The target was a type II toxin-antitoxin system PemK/MazF family toxin from Thomasclavelia ramosa.

Target sequence (residues cited without a prefix): MNIKRGEVYYINIENKTNHIQNGHRPYLIVSNNKCNEYSPTLLAVALTTKLKRLEMPTHVEINDLKVKSMALCEQIFTVSRDDICDENYMGTISNKTLHKINIALIESLGIID

Starting antibody Fv (heavy chain H: and light chain L:, each numbered sequentially): VH: QVQLVQSGAEVKKPGESVKVSCKASGYTFNTPFMHWVRQAPGQGLEWMGWIFVPEGITQYNEKFKGRVTITADKSTSTAYMELSSLRSEDTAVYYCAREVRYSLYWGQGTTVTVSS VL: DIQMTQSPSSLSASVGDRVTITCKASQNVDDNFAWYQQKPGKAPKLLISSATTLQSGVPSRFSGSGSGTDFTLTISSLQPEDFATYFCQQDNSLPITFGQGTKVEIK

The predicted pose of the binder on its target:
């Protein structure tokens, strides 16, 4: 399966403890495509359909999917390639939106230049 | 193997409602999007709406908005379409379809006949 | 709404013939486009996804080409089981819309 940066999947991540809230959530793939091609693990940010606190610099509104969503770029996860399949695919965001995601990730990770 | 099995044929009178079920089997996860599409006799295919199964969020074709309700029950892996205020032109085969990357995989269809 | 127009609406062909069906979208749909086969009394069956990607279990005599607004389904050598109605579909924007269909009949 060829997974690309900017693709969104509905992923079931099992809850391993009562202190970590996992579950069925949309996730936006943000790892680079070289990683996406070969790595057993990928990086993703969580999405929500609850459009609250859009003013936060780590939140990016997404209008490019069938379901209106917001990316939570402060919520970065490692996801297994095994949890990603074509049946879970929700869509791909535009390059314009992905640029906003890049800015929000820089903010979230404290990258200063 | 994933199968979509729909409820049986229905005969209705104008003004009544119909509710068609679509049960997914051989499928272990919620398909994010389930669609409903209809086909009148000798006619083409007409998209009615979709449901985002995990959260129950729907969007309907404007033609059917106000008359169609799409729901899903995750515990039974079953989607439903209810069409109200039936008219003779609603006579059609109604299909549920799961979406896999831009493409539809269809149930067997449910014939709904609306006659006075 | 994006209108999908197929040509021809019907055709008659013999076993072994090359069959070409076209579909034109009223707006750009990129490659968010699919072809379906439907036999009488049956649900549509997916043949081609993303304009050109042949589905598993579909014979290699089927091929899809095009992007944007002009799409083509080709059957290189028609077989008896290929007599059916063929539909195009766009999924670039809602509502999802389909072509009116092309009926392929035995000559």
């Amino acid at each position: 399966m060829n997974i690309k940066r900017g693709e969104v999947y509905y992923i079931n991540i099992e809850n391993k403890t009562n202190h970590i809230q996992n579950g069925h959530r949309p996730y936006l793939i943000v790892s680079n495509n070289k990683c996406n091609e070969y790595s057993p693990t990928l990086l993703a940010v969580a999405l929500t359909t609850k459009l609250k606190r859009l003013e936060m610099p780590t939140h990016v509104e997404i209008n490019d999917l069938k379901v209106k969503s917001m990316a939570l770029c402060e919520q970065i996860f490692t996801v297994s390639r095994d949890d990603i399949c074509d049946e879970n695919y929700m869509g791909t965001i535009s390059n314009k939106t992905l640029h906003k995601i890049n800015i929000a990730l820089i903010e979230s990770l404290g990258i200063i230049d | 193997q994933v199968q979509l099995v729909q409820s049986g044929a229905e005969v209705k009178k104008p003004g009544e409602s119909v509710k068609v079920s679509c049960k997914a089997s051989g499928y272990t996860f919620n398909t994010p999007f389930m669609h409903w599409v209809r086909q009148a006799p000798g006619q083409g295919l007409e998209w009615m709406g979709w449901i985002f199964v995990p959260e129950g969020i729907t969007q309907y074709n404007e033609k059917f908005k106000g008359r169609v309700t799409i729901t899903a029950d995750k515990s039974t892996s079953t989607a439903y379409m209810e069409l109200s205020s039936l008219r003779s032109e609603d006579t059609a085969v109604y299909y549920c379809a799961r979406e896999v990357r831009y493409s539809l995989y269809w149930g067997q269809g449910t014939t709904v006949t609306v006659s006075s | 709404d994006i209108q999908m127009t197929q040509s021809p609406s019907s055709l008659s062909a013999s076993v072994g013939d090359r069959v070409t069906i076209t579909c034109k979208a009223s707006q750009n749909v990129d490659d968010n486009f699919a072809w379906y086969q439907q036999k009488p009394g049956k649900a549509p069956k997916l043949l081609i996804s993303s304009a050109t990607t042949l589905q598993s279990g579909v014979p290699s005599r089927f091929s899809g080409s095009g992007s944007g607004t002009d799409f083509t389904l080709t059957i290189s050598s028609l077989q008896p089981e290929d007599f059916a109605t063929y539909f195009c579909q766009q999924d670039n924007s809602l509502p999802i819309t389909f072509g009116q269909g092309t009926k392929v009949e035995i000559k």

No experimental measurements were used; all structures and binding effects were computational predictions.

## Round 1

The complex formed with H:W50F, H:P54E and H:R98Y was predicted to be about as tight as with the starting design, which remained the running best. In CDR-H2, H:F50 lay against K66 and V67 as tryptophan had, suggesting that a smaller ring sufficed. H:E54 kept the packing against Y10 and added a hydrogen bond to it, while position H:98 lost only a marginal contact with E87.

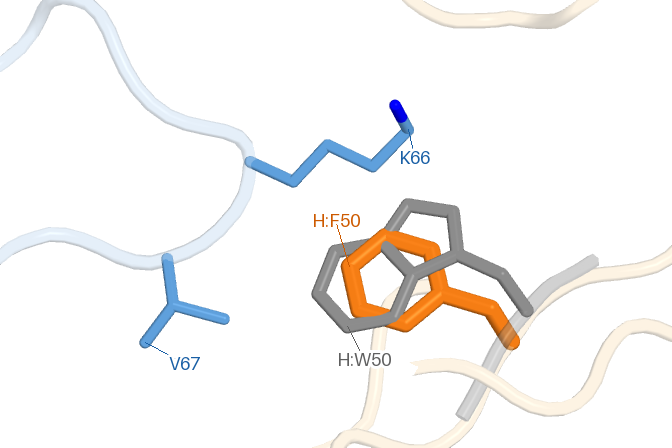
H:W50F beside K66 and V67, with the old side chain gray, the new one orange and target residues blue. Dashes in these pictures mark polar contacts in a single prediction; a bond that most other predictions lack is treated as absent in the text.

## Round 2

Taken together, H:R98N and H:E99N gave a variant expected to bind far less tightly than the running best, and were discarded. In CDR-H3, H:R98 had only grazed E87, whereas H:E99 had formed a salt bridge with K66. Losing that charge pair may have mattered, but the variant could not be placed reliably on the target.

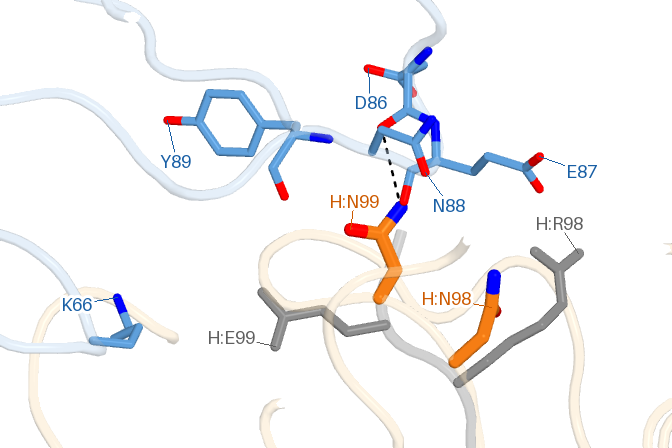
H:E99N and H:R98N with target residues K66, D86, E87, N88 and Y89.

## Round 3

With H:P32S and H:P54T, the binder's modelled hold loosened sharply, and both prolines stayed. H:P32 in CDR-H1 had rested against N88 and M90, and H:P54 against Y10. No dependable pose emerged, although small polar replacements could have cost both nonpolar contact and loop rigidity.

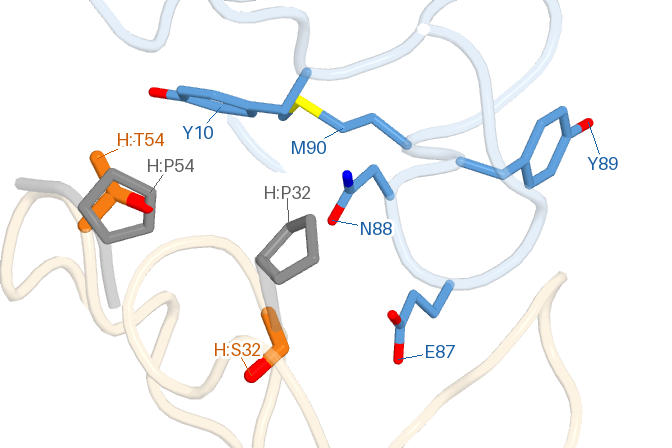
H:P32S and H:P54T with target residues including Y10, N88 and M90.

## Round 4

The next pair, H:P54I and H:E55S, greatly hurt predicted binding and was dropped. The proline had contacted Y10, while the glutamate had packed against T49 and hydrogen-bonded to it. Serine may have been too short to reach T49, but the variant's binding geometry was too uncertain to tell.

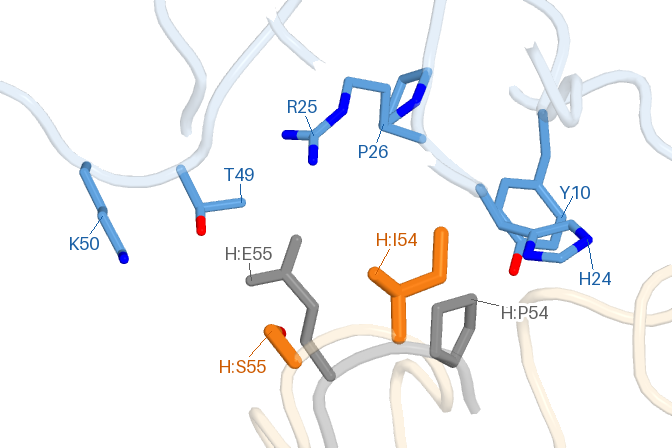
H:P54I and H:E55S with target residues including Y10, P26 and T49.

## Round 5

Within the binder, H:T31S, H:F52W and L:L94D increased computed affinity, giving a new running best. H:W52 kept the phenylalanine's contacts with Y10, V67 and M90 and extended to P26 and T49. H:S31 only brushed E87 and N88, and position L:94 made no stable contact before or after. Fuller coverage of a largely hydrophobic patch by the indole was the likeliest explanation, although that swap was not isolated.

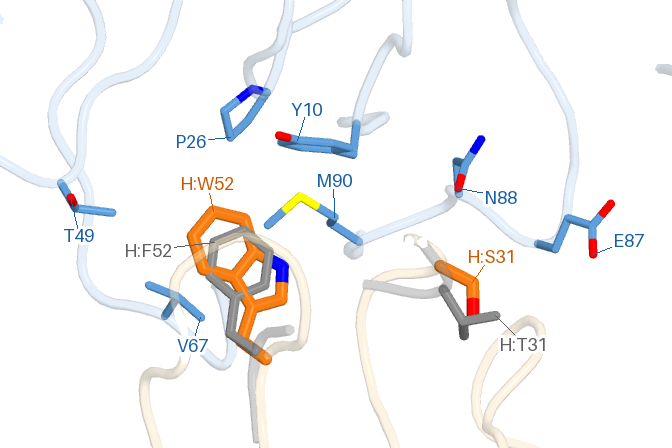
H:F52W and H:T31S with target residues Y10, P26, T49, V67, E87, N88 and M90.

## Round 6

The complex bearing H:F33S and H:R101I was predicted to be far looser than that of the running best, and neither swap was kept. H:F33 had packed against K66 and V67. H:R101 had formed salt bridges with E7 and D86 and a hydrogen bond to Y9, none of which an isoleucine side chain can supply. Without a trustworthy pose, either loss remained a plausible cause.

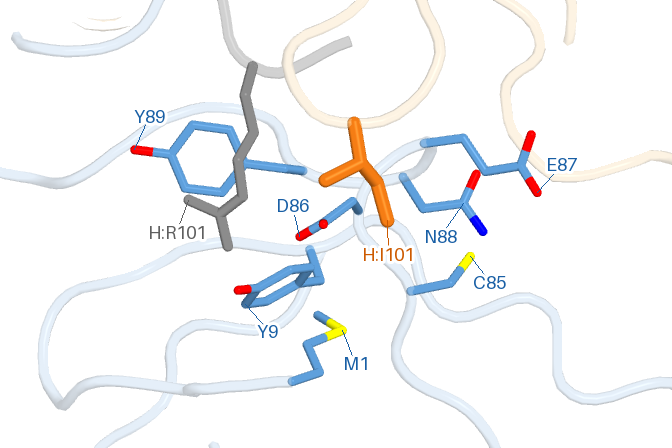
H:R101I, laid onto the earlier design's pose, with target residues including Y9, D86 and Y89.

## Round 7

As a set, H:W52F, H:V53I and L:D94L were expected to weaken binding and were not adopted. The restored H:F52 reached only V67 and M90, giving up Y10, P26 and T49, and H:P32 lost N88 and M90. Positions H:53 and L:94 made no lasting contact in either design, so the comparison again pointed to the larger ring.

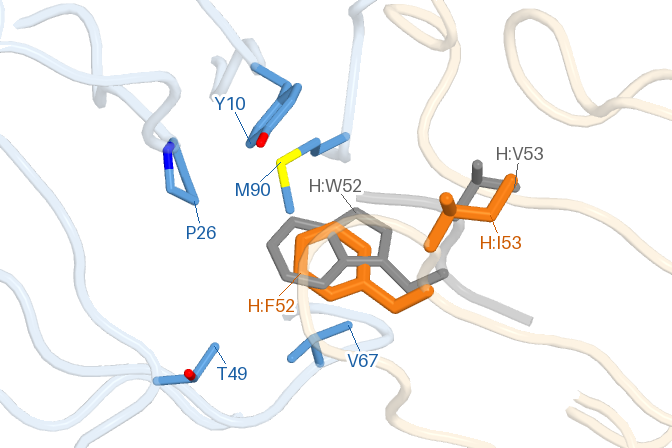
H:W52F and H:V53I with target residues Y10, P26, T49, V67 and M90.

## Round 8

With H:P32S, H:E99Y and L:D91Y, the predicted grip slackened greatly, leaving the running best unchanged. H:E99 and the CDR-L3 residue L:D91 had both formed salt bridges with K66, and H:P32 had contacted N88 and M90. No reliable arrangement was found, but bulky neutral rings plausibly left the lysine without charge compensation.

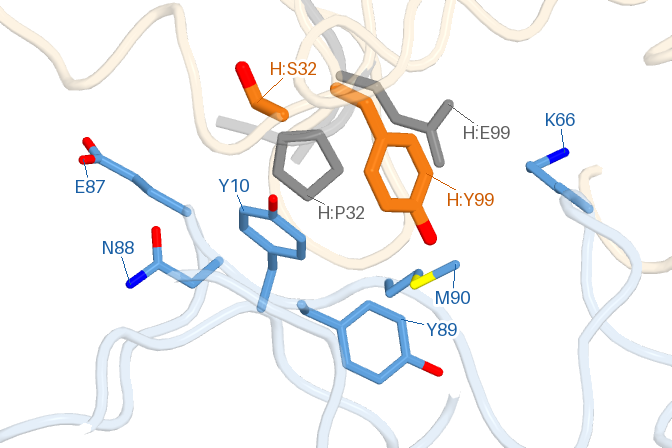
H:P32S and H:E99Y with target residues including K66, N88 and M90.

## Round 9

The combination of H:P32R, H:V100T and L:D91I severely impaired modelled binding and was rejected. H:R32 gained a hydrogen bond to the E87 backbone but lacked the proline's contact with M90. H:T100 lost the valine's packing against D86 and E87, while L:I91 forfeited the K66 salt bridge and H:E55 its hydrogen bond to T49. The damage appeared to be spread across the interface.

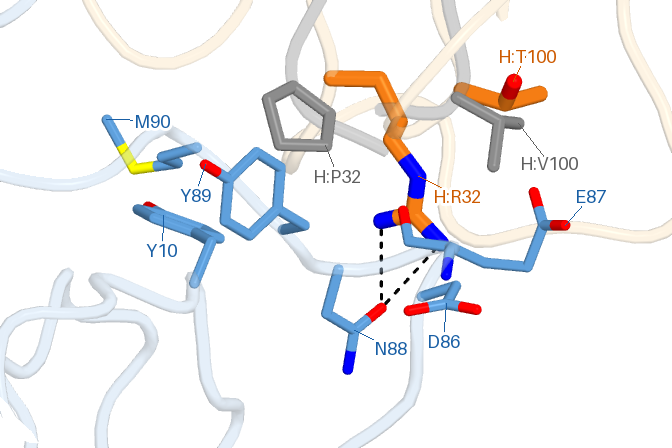
H:P32R and H:V100T with target residues including D86, E87, N88 and M90.

## Round 10

In the heavy chain, H:V53I and H:E99Q raised predicted affinity and were carried forward. H:I53, like the valine, made no stable target contact. H:Q99 surrendered the salt bridge to K66, but L:D94, present since round 5, now formed one, while H:R101 lost its bridge to E7. The change of partner at K66 may explain why neutralizing H:E99 was tolerated, although the contacts did not clearly explain the gain.

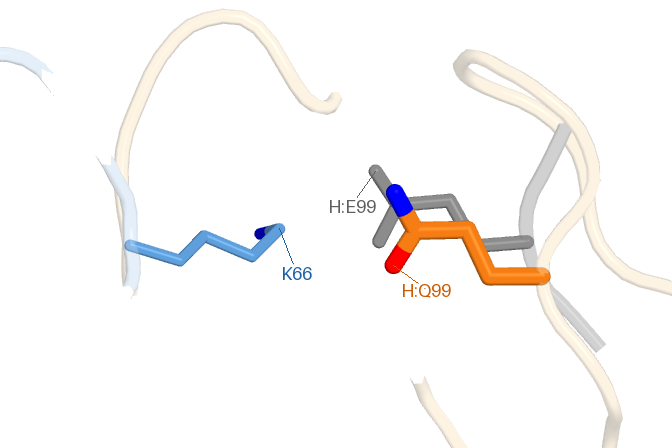
H:E99Q with target residue K66.

## Round 11

The complex carrying H:P32Q and H:Y102H was computed to be tighter, and this variant became the running best. H:Q32 lay against E87 instead of N88 and M90, while H:H102 preserved the tyrosine's packing and hydrogen bond with Y89. Elsewhere, H:S31 reached Y10 and H:R101 regained E7, although H:W52 lost T49. The benefit may therefore have been partly indirect.

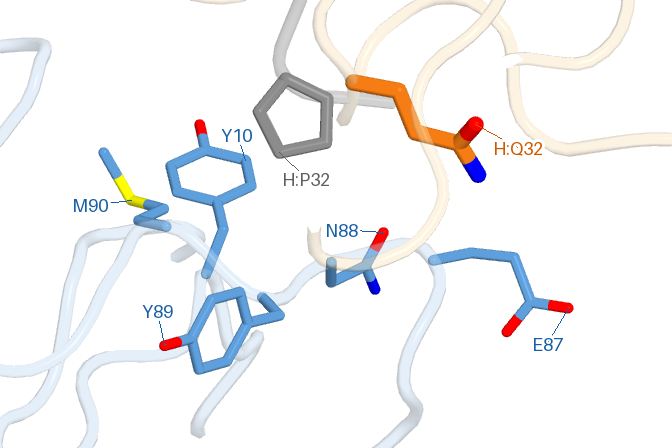
H:P32Q with target residues Y10, E87, N88, Y89 and M90.

## Round 12

Taken as a whole, the variant with H:S31Q and H:H102F was expected to bind less tightly and was set aside. H:Q31 retained Y10, reached H24 and hydrogen-bonded to H24 and N88. H:F102 still lay against Y89 but could not hydrogen-bond to it. That loss may have outweighed the new bonds, or the longer glutamine may have carried its own cost.

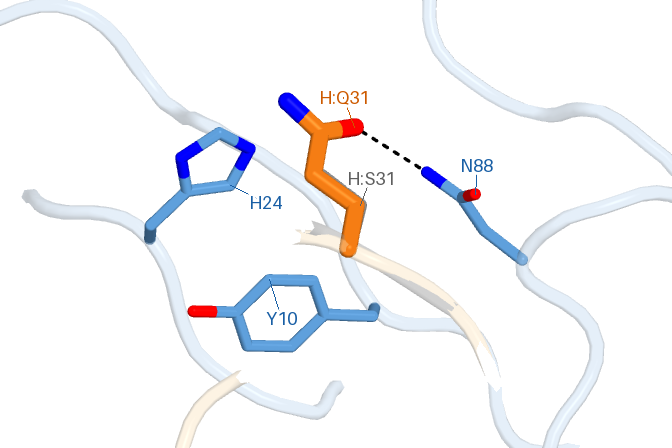
H:S31Q with target residues Y10, H24 and N88.

## Round 13

With H:S31N, H:P54I and L:D91A, the computed hold weakened greatly, and the running best stood. Both heavy-chain replacements maintained contact with Y10, whereas alanine removed the L:D91 salt bridge to K66. This was the most direct suspect, although H:R101 also lost a backbone hydrogen bond with D86, and packing by H:Q32 and H:E55 lapsed.

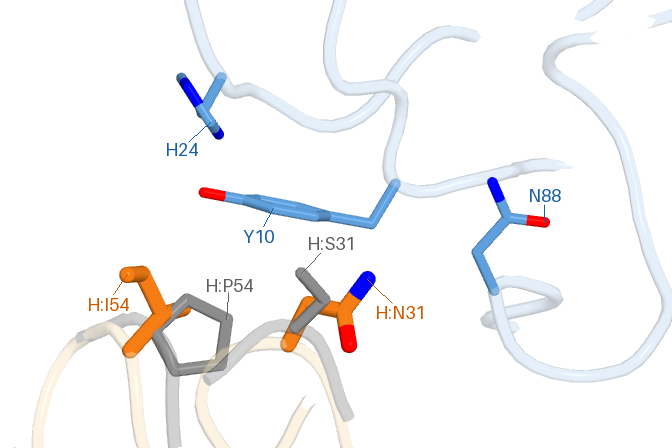
H:S31N and H:P54I with target residues Y10, H24 and N88.

## Round 14

Next came H:W50Y, H:Q99E and L:D91W, which badly hurt predicted binding and were not retained. H:Y50 hydrogen-bonded to the K66 backbone but lost V67. H:E99 recovered its salt bridge with K66 as L:W91 lost the aspartate's, and H:H102 redirected its hydrogen bond from Y89 to K66. In this setting, an acid at H:99 apparently could not substitute for L:D91.

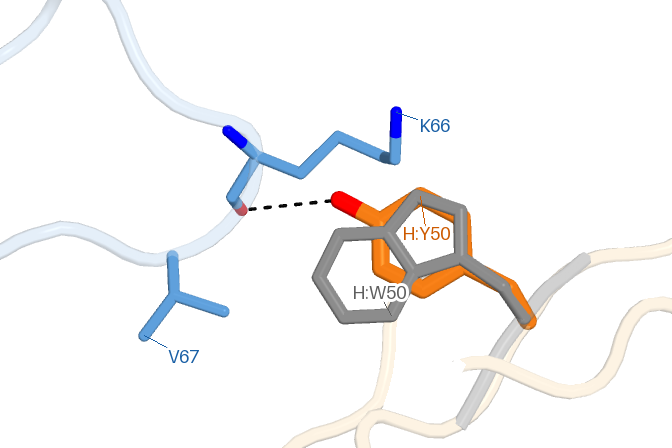
H:W50Y with target residues K66 and V67.

## Round 15

Within the binder, H:Q32K and H:E55H lowered modelled affinity and were dropped. H:K32 kept the contact with E87 and added a hydrogen bond to N88. H:H55 still hydrogen-bonded to T49 but no longer packed against it, and H:R101 lost its backbone bond with D86. These losses seemingly outweighed the added polar contact.

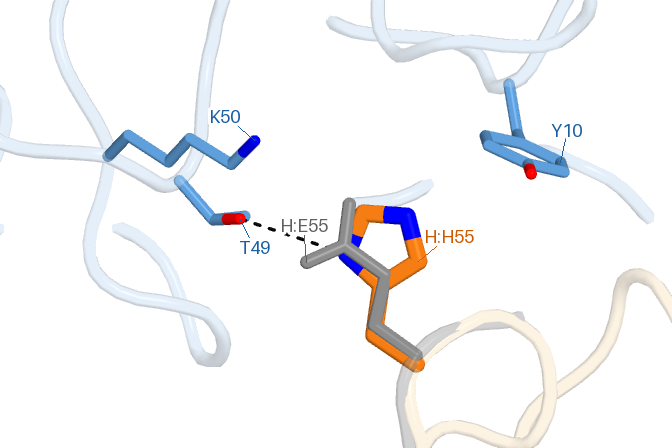
H:E55H with target residues Y10, T49 and K50.

## Round 16

The complex formed with H:W52L, H:V100Y and H:H102L was predicted to be far looser, so the running best was retained. H:L52 only skimmed Y10, V67 and M90, where tryptophan had packed, and H:L102 lost stable contact with Y89. H:Y100 kept the valine's contacts and hydrogen-bonded to D86, but H:R101 lost hydrogen bonds to Y9 and D86. Leucine probably replaced the flat rings poorly.

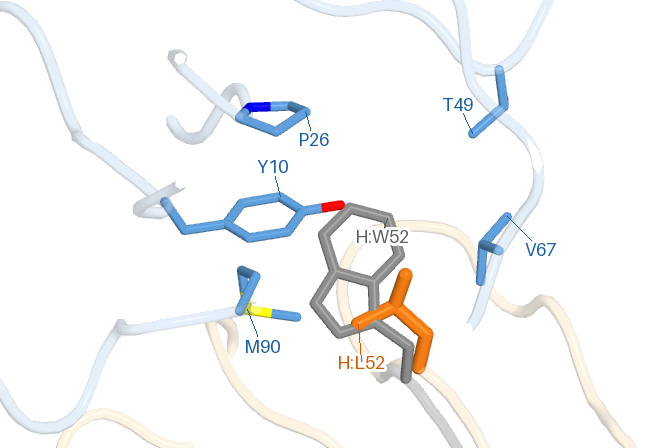
H:W52L with target residues Y10, P26, T49, V67 and M90.

## The final design and the target's preferences

The best design overall came from round 11 and carried H:T31S, H:P32Q, H:F52W, H:V53I, H:E99Q, H:Y102H and L:L94D. It was predicted to bind far better than the start, through a confidently modelled interface.

Final sequence: VH: QVQLVQSGAEVKKPGESVKVSCKASGYTFNSQFMHWVRQAPGQGLEWMGWIWIPEGITQYNEKFKGRVTITADKSTSTAYMELSSLRSEDTAVYYCARQVRHSLYWGQGTTVTVSS VL: DIQMTQSPSSLSASVGDRVTITCKASQNVDDNFAWYQQKPGKAPKLLISSATTLQSGVPSRFSGSGSGTDFTLTISSLQPEDFATYFCQQDNSDPITFGQGTKVEIK

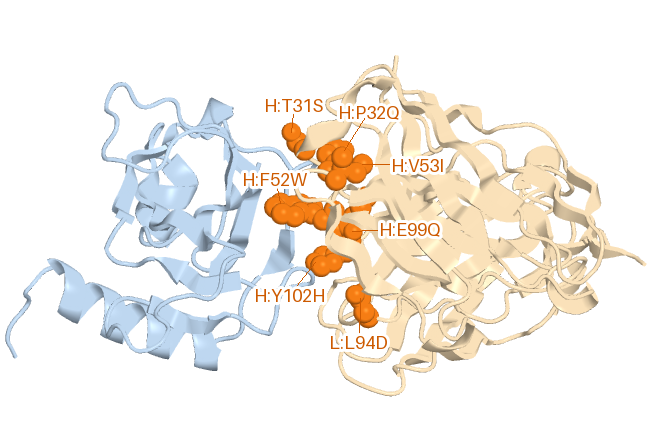
The final complex, with the target pale blue, the binder pale orange and side chains differing from the start as orange spheres.

Because swaps always came in groups, preferences at single positions remained inferences. The predictions favored aromatic coverage of the target's nonpolar surface: tryptophan at H:52 over Y10, P26, V67 and M90, with H:F33 and tryptophan or phenylalanine at H:50 against K66 and V67. They also favored aspartates at L:91 and L:94 to pair with K66, alongside a neutral glutamine at H:99.

In CDR-H3, the preferred residues were valine at H:100 against D86 and E87, arginine at H:101 for E7, Y9 and D86, and a hydrogen-bonding ring at H:102 for Y89. H:S31 and H:P54 against Y10, H:Q32 against E87, and H:E55 and H:I57 against T49 completed the interface.

The predictions argued against replacing L:D91, since every variant lacking it fared far worse. They also disfavored shrinking H:W52, replacing H:E55, removing H:F33 together with H:R101, and placing a nonpolar side chain at H:102. New hydrogen bonds generally did not compensate for losing these established contacts.